The target is an RNA-binding protein, or possibly one domain of it, from a Candidatus Bathyarchaeota archaeon: MRKTDRKSRGDLPTVRIGKRGITPSLIKEILKNLKKTGIVKVRILKTGFKDHTAEEIAMNIAEATDSNVTKMIGHTFTLRKAKR

The starting binder is a 121-residue nanobody: QVQLQESGGGLVQAGGSLRLSCAASGRTGDIIRMGWYRQAPGKERELVATIDILGGTRYADSVRGRFTIARDNAKNTVYLQMNSLNPEDTAVYYCNAITISDPGILIESYWGQGTQVTVSS

The predicted pose of the binder on its target:
Amino acid sequence: MRKTDRKSRGDLPTVRIGKRGITPSLIKEILKNLKKTGIVKVRILKTGFKDHTAEEIAMNIAEATDSNVTKMIGHTFTLRKAKR
Amino acid sequence: QVQLQESGGGLVQAGGSLRLSCAASGRTGDIIRMGWYRQAPGKERELVATIDILGGTRYADSVRGRFTIARDNAKNTVYLQMNSLNPEDTAVYYCNAITISDPGILIESYWGQGTQVTVSS
């Protein structure tokens, strides 16, 4: 099974935040993964912090994508589609 | 920054329809989600409908099947078509926009002034 199969054990789609920070295209990519699999892992590259904490970034992206942060380890966090 | 202007509210009889509009101006290229919330007297503001930059929509259970949110990207305007209205839909309806902040690391939330919808029996 390849990374496009959401049933993969631990093979979550991963989106990276680089030096451009949070952009409309980044948000589109996260939303695309949330729609497809309901869950997405996000990694903050060293240049992606821009003087903000990983927690601040995670909470802002969760709000932007109407999702919840369900796991946070180091510079990586996991978003899950909000249930309503 | 973004300014939001709602219109289309008013008085309507139960079973009727209204269409709300929310026009966004300013730095609209930074908008990543728009939506409608409402607040009835004595109640907390609640989500009604949202639409994201991929066109994905979400609705409160109480309005699903009766309300439709749509966006005209060329006009930076979102609409809420409200059908089969009942007195419980009476509220002030607020437009909301979520934007990416400049320099693009945090988000900001903007609200319109609200428009009254009153549904009489």

Numbering is sequential along each chain, not an antibody scheme. All structures and effects here come from computer prediction, and none is measured.

In CDR1, binder I32 rests against target P24, I27 and A64, while R33 forms a salt bridge with target E63. CDR2 lies along the target helix bearing K28, L31 and K32 and reaches D66. CDR3 touches target I22 to P24, K50, H52, I57, N60, E63 and A64. This design is the first baseline, and each variant makes substitutions in the current baseline.

## Variant 1: I32Y + D52L

Binder I32 sits against target P24, I27 and A64, and binder D52 against target L31. What do these substitutions do to affinity?

Result: Predicted affinity falls sharply. No reliable pose emerges, so there are no new contacts to read. Tyrosine may be too bulky for the nonpolar patch, or leucine ill suited beside target D66.

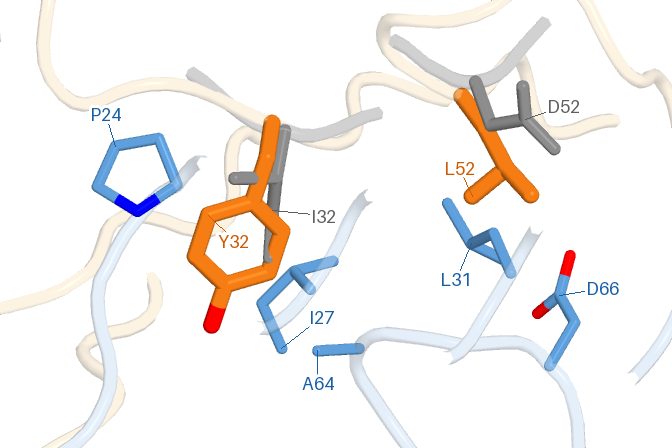
I32Y + D52L near target P24, I27, L31, A64 and D66, with old side chains gray, new ones orange and target residues blue. Throughout, dashed lines are the polar contacts of just the one model drawn; only those that persist from model to model count as bonds in the text.

## Variant 2: I53V + R58S

In CDR2, I53 touches target I27, K28 and L31. Binder R58 pairs with target D66 but lies near the like-charged R84. Do the substitutions disrupt association?

Result: No, modelled association is about the same, and the baseline stays. Valine keeps only K28, while serine hydrogen-bonds to target D66 and R84, perhaps making up for the salt bridge.

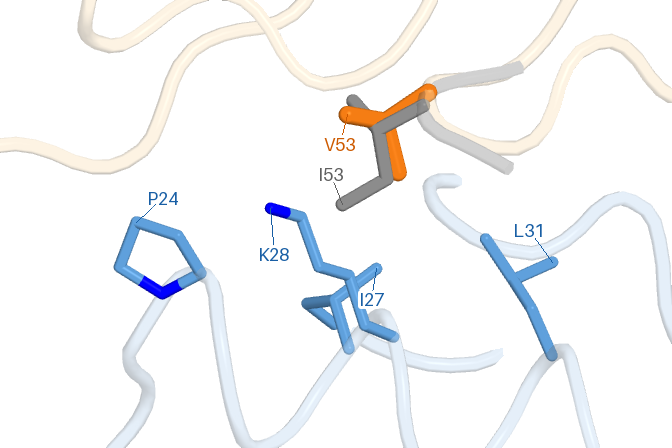
I53V beside target P24, I27, K28 and L31.

## Variant 3: G29D + I98L

G29 in CDR1 grazes target P24, and I98 in CDR3 has no consistent contact. Is binding better afterward?

Result: Yes, predicted binding is better, and this becomes the baseline. Aspartate still only grazes P24, and leucine brushes target E63 and A64. Such faint contacts do not explain the gain or show which substitution supplies it.

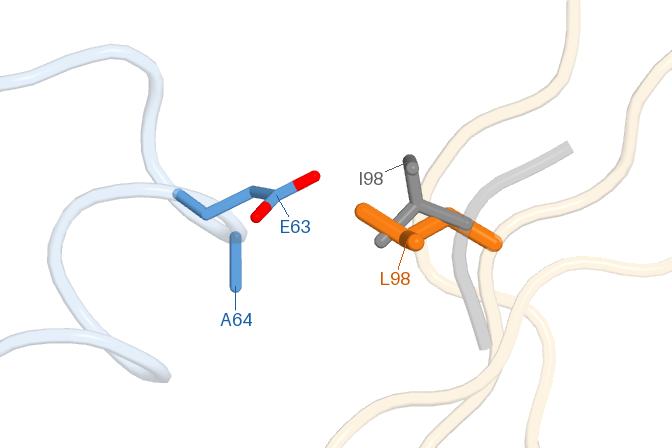
I98L beside target E63 and A64.

## Variant 4: R58E

Binder R58 now forms a salt bridge with target D66 and touches R84, hydrogen-bonding to its backbone. Is reversing the charge a worry?

Result: No, computed binding is largely unchanged, and the baseline stays. Glutamate only skims R84. Arginine's contacts seem dispensable, perhaps because either charge meets both attraction and repulsion here.

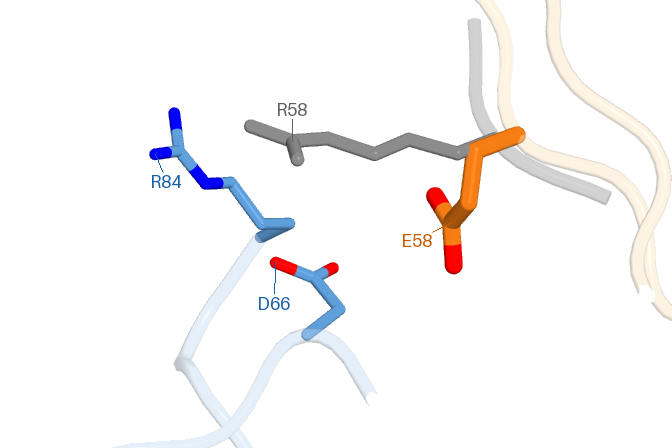
R58E beside target D66 and R84.

## Variant 5: G104K

G104 in CDR3 has no lasting target contact in this baseline. What does lysine do to affinity?

Result: Predicted affinity hardly moves, so glycine stays. Lysine brushes target H52, and binder I100 trades target T23 for I27. The flexible side chain probably finds room without adding anything useful.

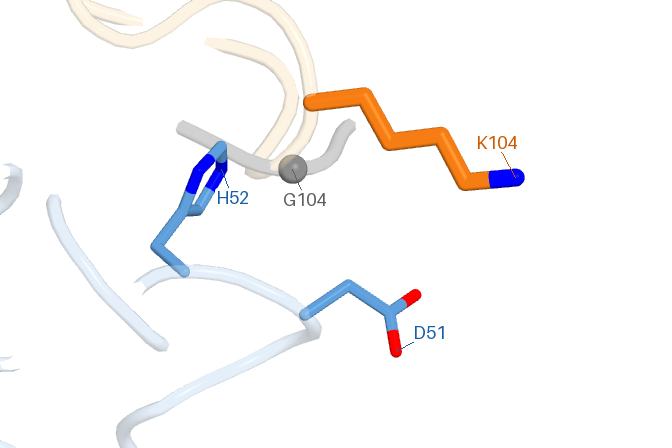
G104K beside target D51 and H52.

## Variant 6: I53V + I100Q

Binder I53 touches target K28, while I100 in CDR3 lies on target I22, T23 and P24. Does this pair disrupt association?

Result: No, association is predicted to stay about level, and neither substitution is kept. Valine retains K28. Glutamine loses P24 but hydrogen-bonds to the backbone of target R20, suggesting that position 100 does not need a large hydrophobic residue.

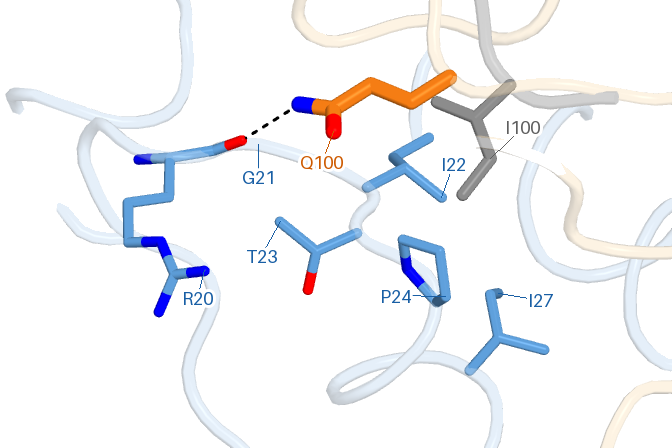
I100Q beside target R20 to P24 and I27.

## Variant 7: I53Y + L106I

Binder I53 contacts target K28, and L106 in CDR3 contacts target H52 and N60. Does binding improve?

Result: No, modelled binding is far worse. Tyrosine still touches K28, but isoleucine makes no stable contact, and neighboring binder I107 loses its backbone hydrogen bond to N60. Branching nearer the backbone may unseat CDR3, though the bulky tyrosine could also be responsible.

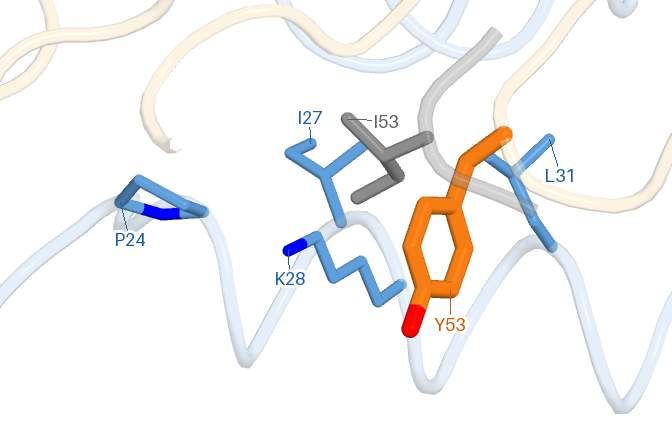
I53Y beside target P24, I27, K28 and L31.

## Variant 8: R33K

Binder R33 hydrogen-bonds to the backbone of target E63. Should a switch to lysine cause concern?

Result: No, it is predicted to strengthen binding and joins the baseline. Lysine keeps that bond and adds a salt bridge to target D66, while binder L98 settles against E63. The shorter side chain apparently places its charge better between these acidic residues, although binder D52 now sits close to the like-charged D66.

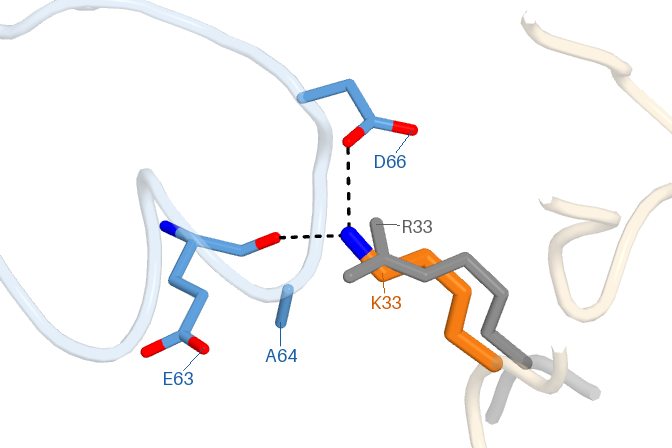
R33K beside target E63, A64 and D66.

## Variant 9: G104Y + I107Y

Binder G104 now shares a backbone hydrogen bond with target I22. Binder I107 rests on target N60, E63 and A64, its backbone bonded to N60. How do two tyrosines affect affinity?

Result: They greatly reduce predicted affinity. Binder Y104 bonds through its backbone to target H52 instead of I22. Binder Y107 hydrogen-bonds to E63 but loses A64 and the N60 bond. One or both rings probably push CDR3 out of place.

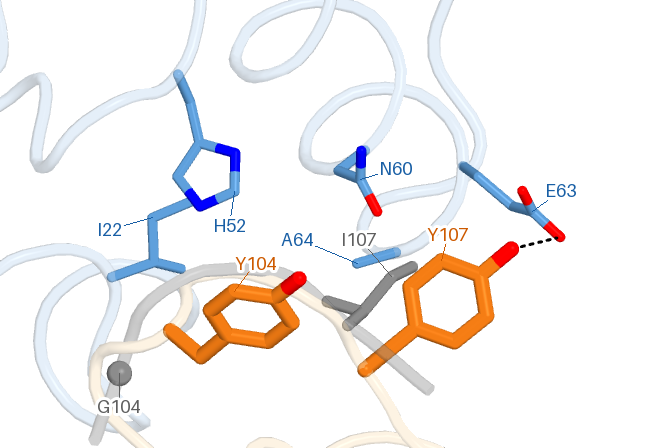
G104Y + I107Y near target I22, H52, N60, E63 and A64.

## Variant 10: K33W + L98Y

Binder K33 bonds to target D66 and the E63 backbone, and binder L98 leans on E63. Is association disrupted?

Result: Yes, severely, in the prediction. Tryptophan lies against target A64 and makes neither of lysine's bonds, while tyrosine gains a hydrogen bond to E63. Losing the positive charge at an acidic patch is a likely cause, though crowding by either ring may contribute.

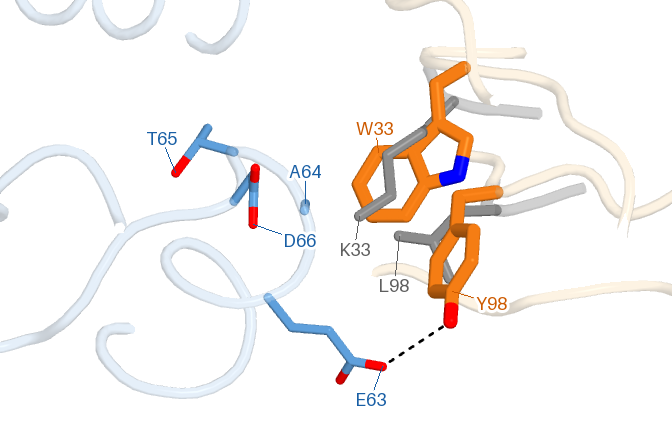
K33W + L98Y beside target E63 to D66.

## Variant 11: I107N

Binder I107 contacts target N60, E63 and A64, with a backbone hydrogen bond to N60. Is binding better with asparagine?

Result: No, computed binding is essentially unchanged, and isoleucine stays. Asparagine preserves the backbone bond and adds hydrogen bonds to N60 and E63. These plausibly offset the lost nonpolar contact.

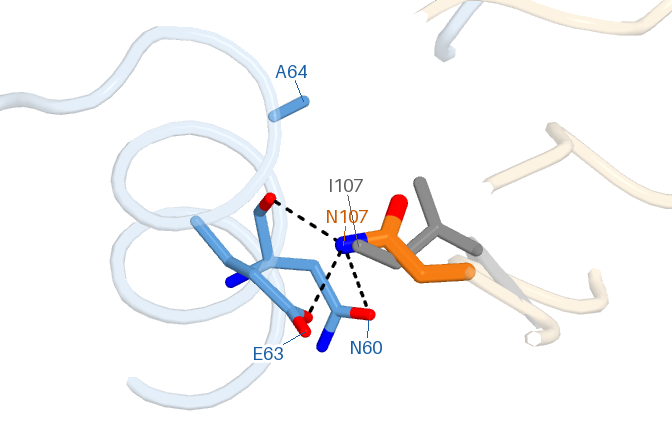
I107N beside target N60, E63 and A64.

## Variant 12: D52N + I100A

Binder D52 touches target L31 and lies near D66, while binder I100 covers target I22, T23 and P24. Is there reason to fear for binding?

Result: No, binding is expected to improve, and both substitutions enter the baseline. Asparagine keeps L31 and replaces a likely repulsion with a hydrogen bond to D66. Alanine keeps T23 and P24, and binder D102 gains a salt bridge to target R20, perhaps because the loop can settle closer. Either substitution, or both, could supply the gain.

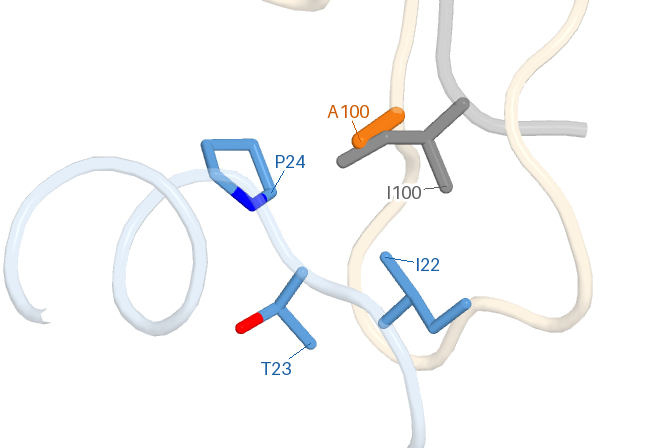
I100A beside target I22, T23 and P24.

## Variant 13: N52G + R58P

Binder N52 touches target L31 and bonds to D66. Binder R58 contacts target D66, R84 and the K83 backbone. What happens to affinity?

Result: Predicted affinity drops. Glycine loses both contacts, and proline keeps only D66. Since position 58 tolerated serine and glutamate earlier, the likelier causes are the missing asparagine or proline's constraint on the backbone.

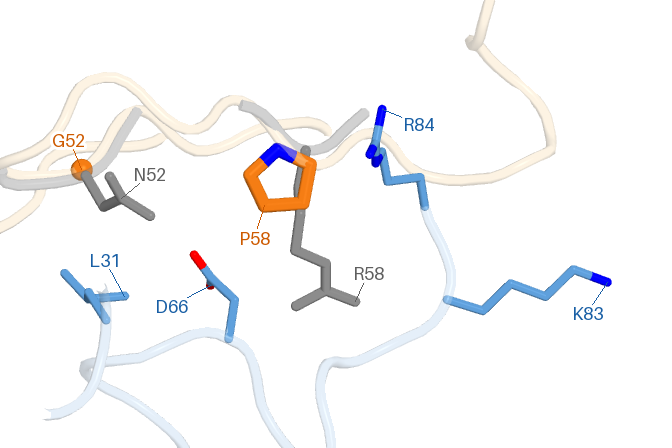
N52G + R58P near target L31, D66, K83 and R84.

## Variant 14: P103V + G104L

In CDR3, P103 rests on target R20, and G104 shares a backbone hydrogen bond with it. Do these substitutions disrupt association?

Result: Yes, modelled association weakens. Both new residues shift toward target K50, leucine's backbone bonds to target H52, and binder D102 loses its R20 salt bridge. Proline and glycine together may shape a turn that faces R20, although glycine alone was replaceable in an earlier baseline.

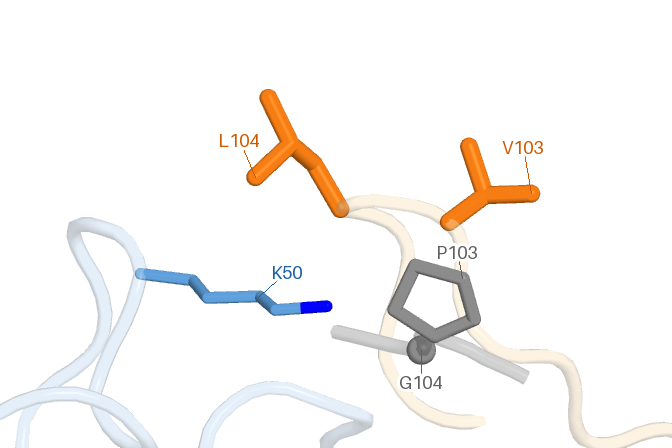
P103V + G104L near target K50, with the old binder laid onto the new pose.

## Variant 15: L54F + L98I

L54 in CDR2 lies on target L31 and K32, and binder L98 on target E63. Is binding better or not?

Result: It is predicted to be worse. Phenylalanine adds target K28, but isoleucine scarcely reaches E63, and binder N52 loses its bond to D66. The ring may displace CDR2, or restoring isoleucine may undo part of variant 3's gain.

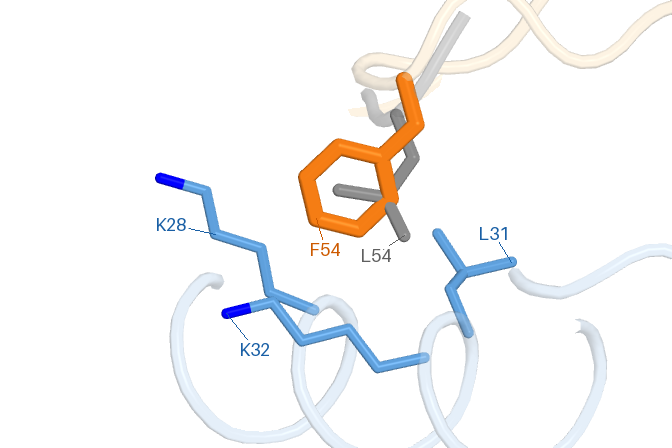
L54F beside target K28, L31 and K32.

## Variant 16: L106P

Binder L106 spans target H52, I57 and N60. Is proline a risk to binding?

Result: Yes, binding is predicted to worsen. Proline retains only H52, and binder I107 loses target I27 and A64. Leucine's reach probably helps seat this stretch of CDR3, consistent with the loss in the variant containing L106I.

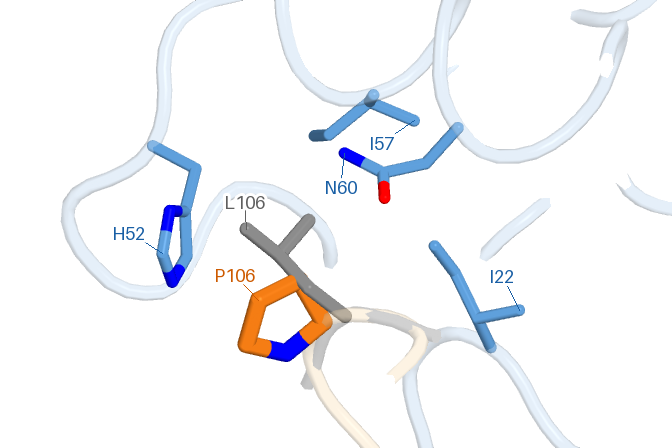
L106P near target I22, H52, I57 and N60.

## What the target wants

The best design is variant 12, which carries G29D + R33K + D52N + I98L + I100A. It is predicted to bind far better than the start, with a confidently modelled interface.

Its sequence is: QVQLQESGGGLVQAGGSLRLSCAASGRTDDIIKMGWYRQAPGKERELVATINILGGTRYADSVRGRFTIARDNAKNTVYLQMNSLNPEDTAVYYCNALTASDPGILIESYWGQGTQVTVSS

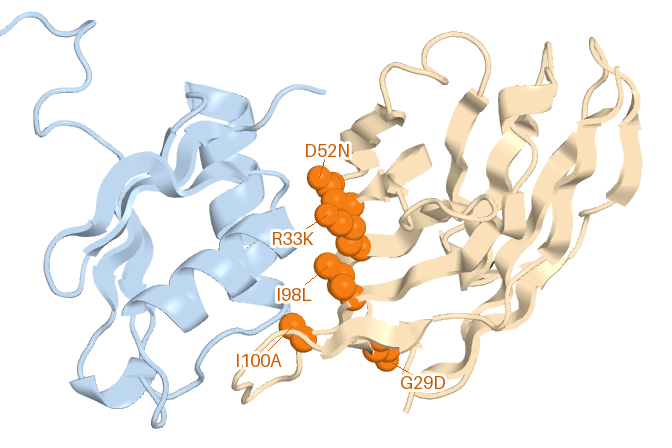
The whole final complex, with the target pale blue, the binder pale orange and side chains that differ from the start as orange spheres.

At target E63 and D66, the predictions favor lysine at binder position 33, the only gain traced to a single substitution. They also favor neutral, hydrogen-bonding N52 and nearby L98, though each arrived with a partner. Aliphatic side chains suit the nonpolar contacts: binder I32 on target P24, I27 and A64, binder L54 on target L31 and K32, and especially binder L106 across target H52, I57 and N60.

In CDR3, the favored arrangement has a small A100, with D102, P103 and G104 meeting target R20. Position 107 accepts isoleucine or asparagine, both of which keep the backbone bond to target N60. Positions 53 and 58 have some latitude, taking valine at the first and serine or glutamate at the second.

The predictions argue against proline at 106 and against added aromatic bulk. Every variant introducing an aromatic ring fared worse, though each carried two substitutions, so no single ring can be blamed.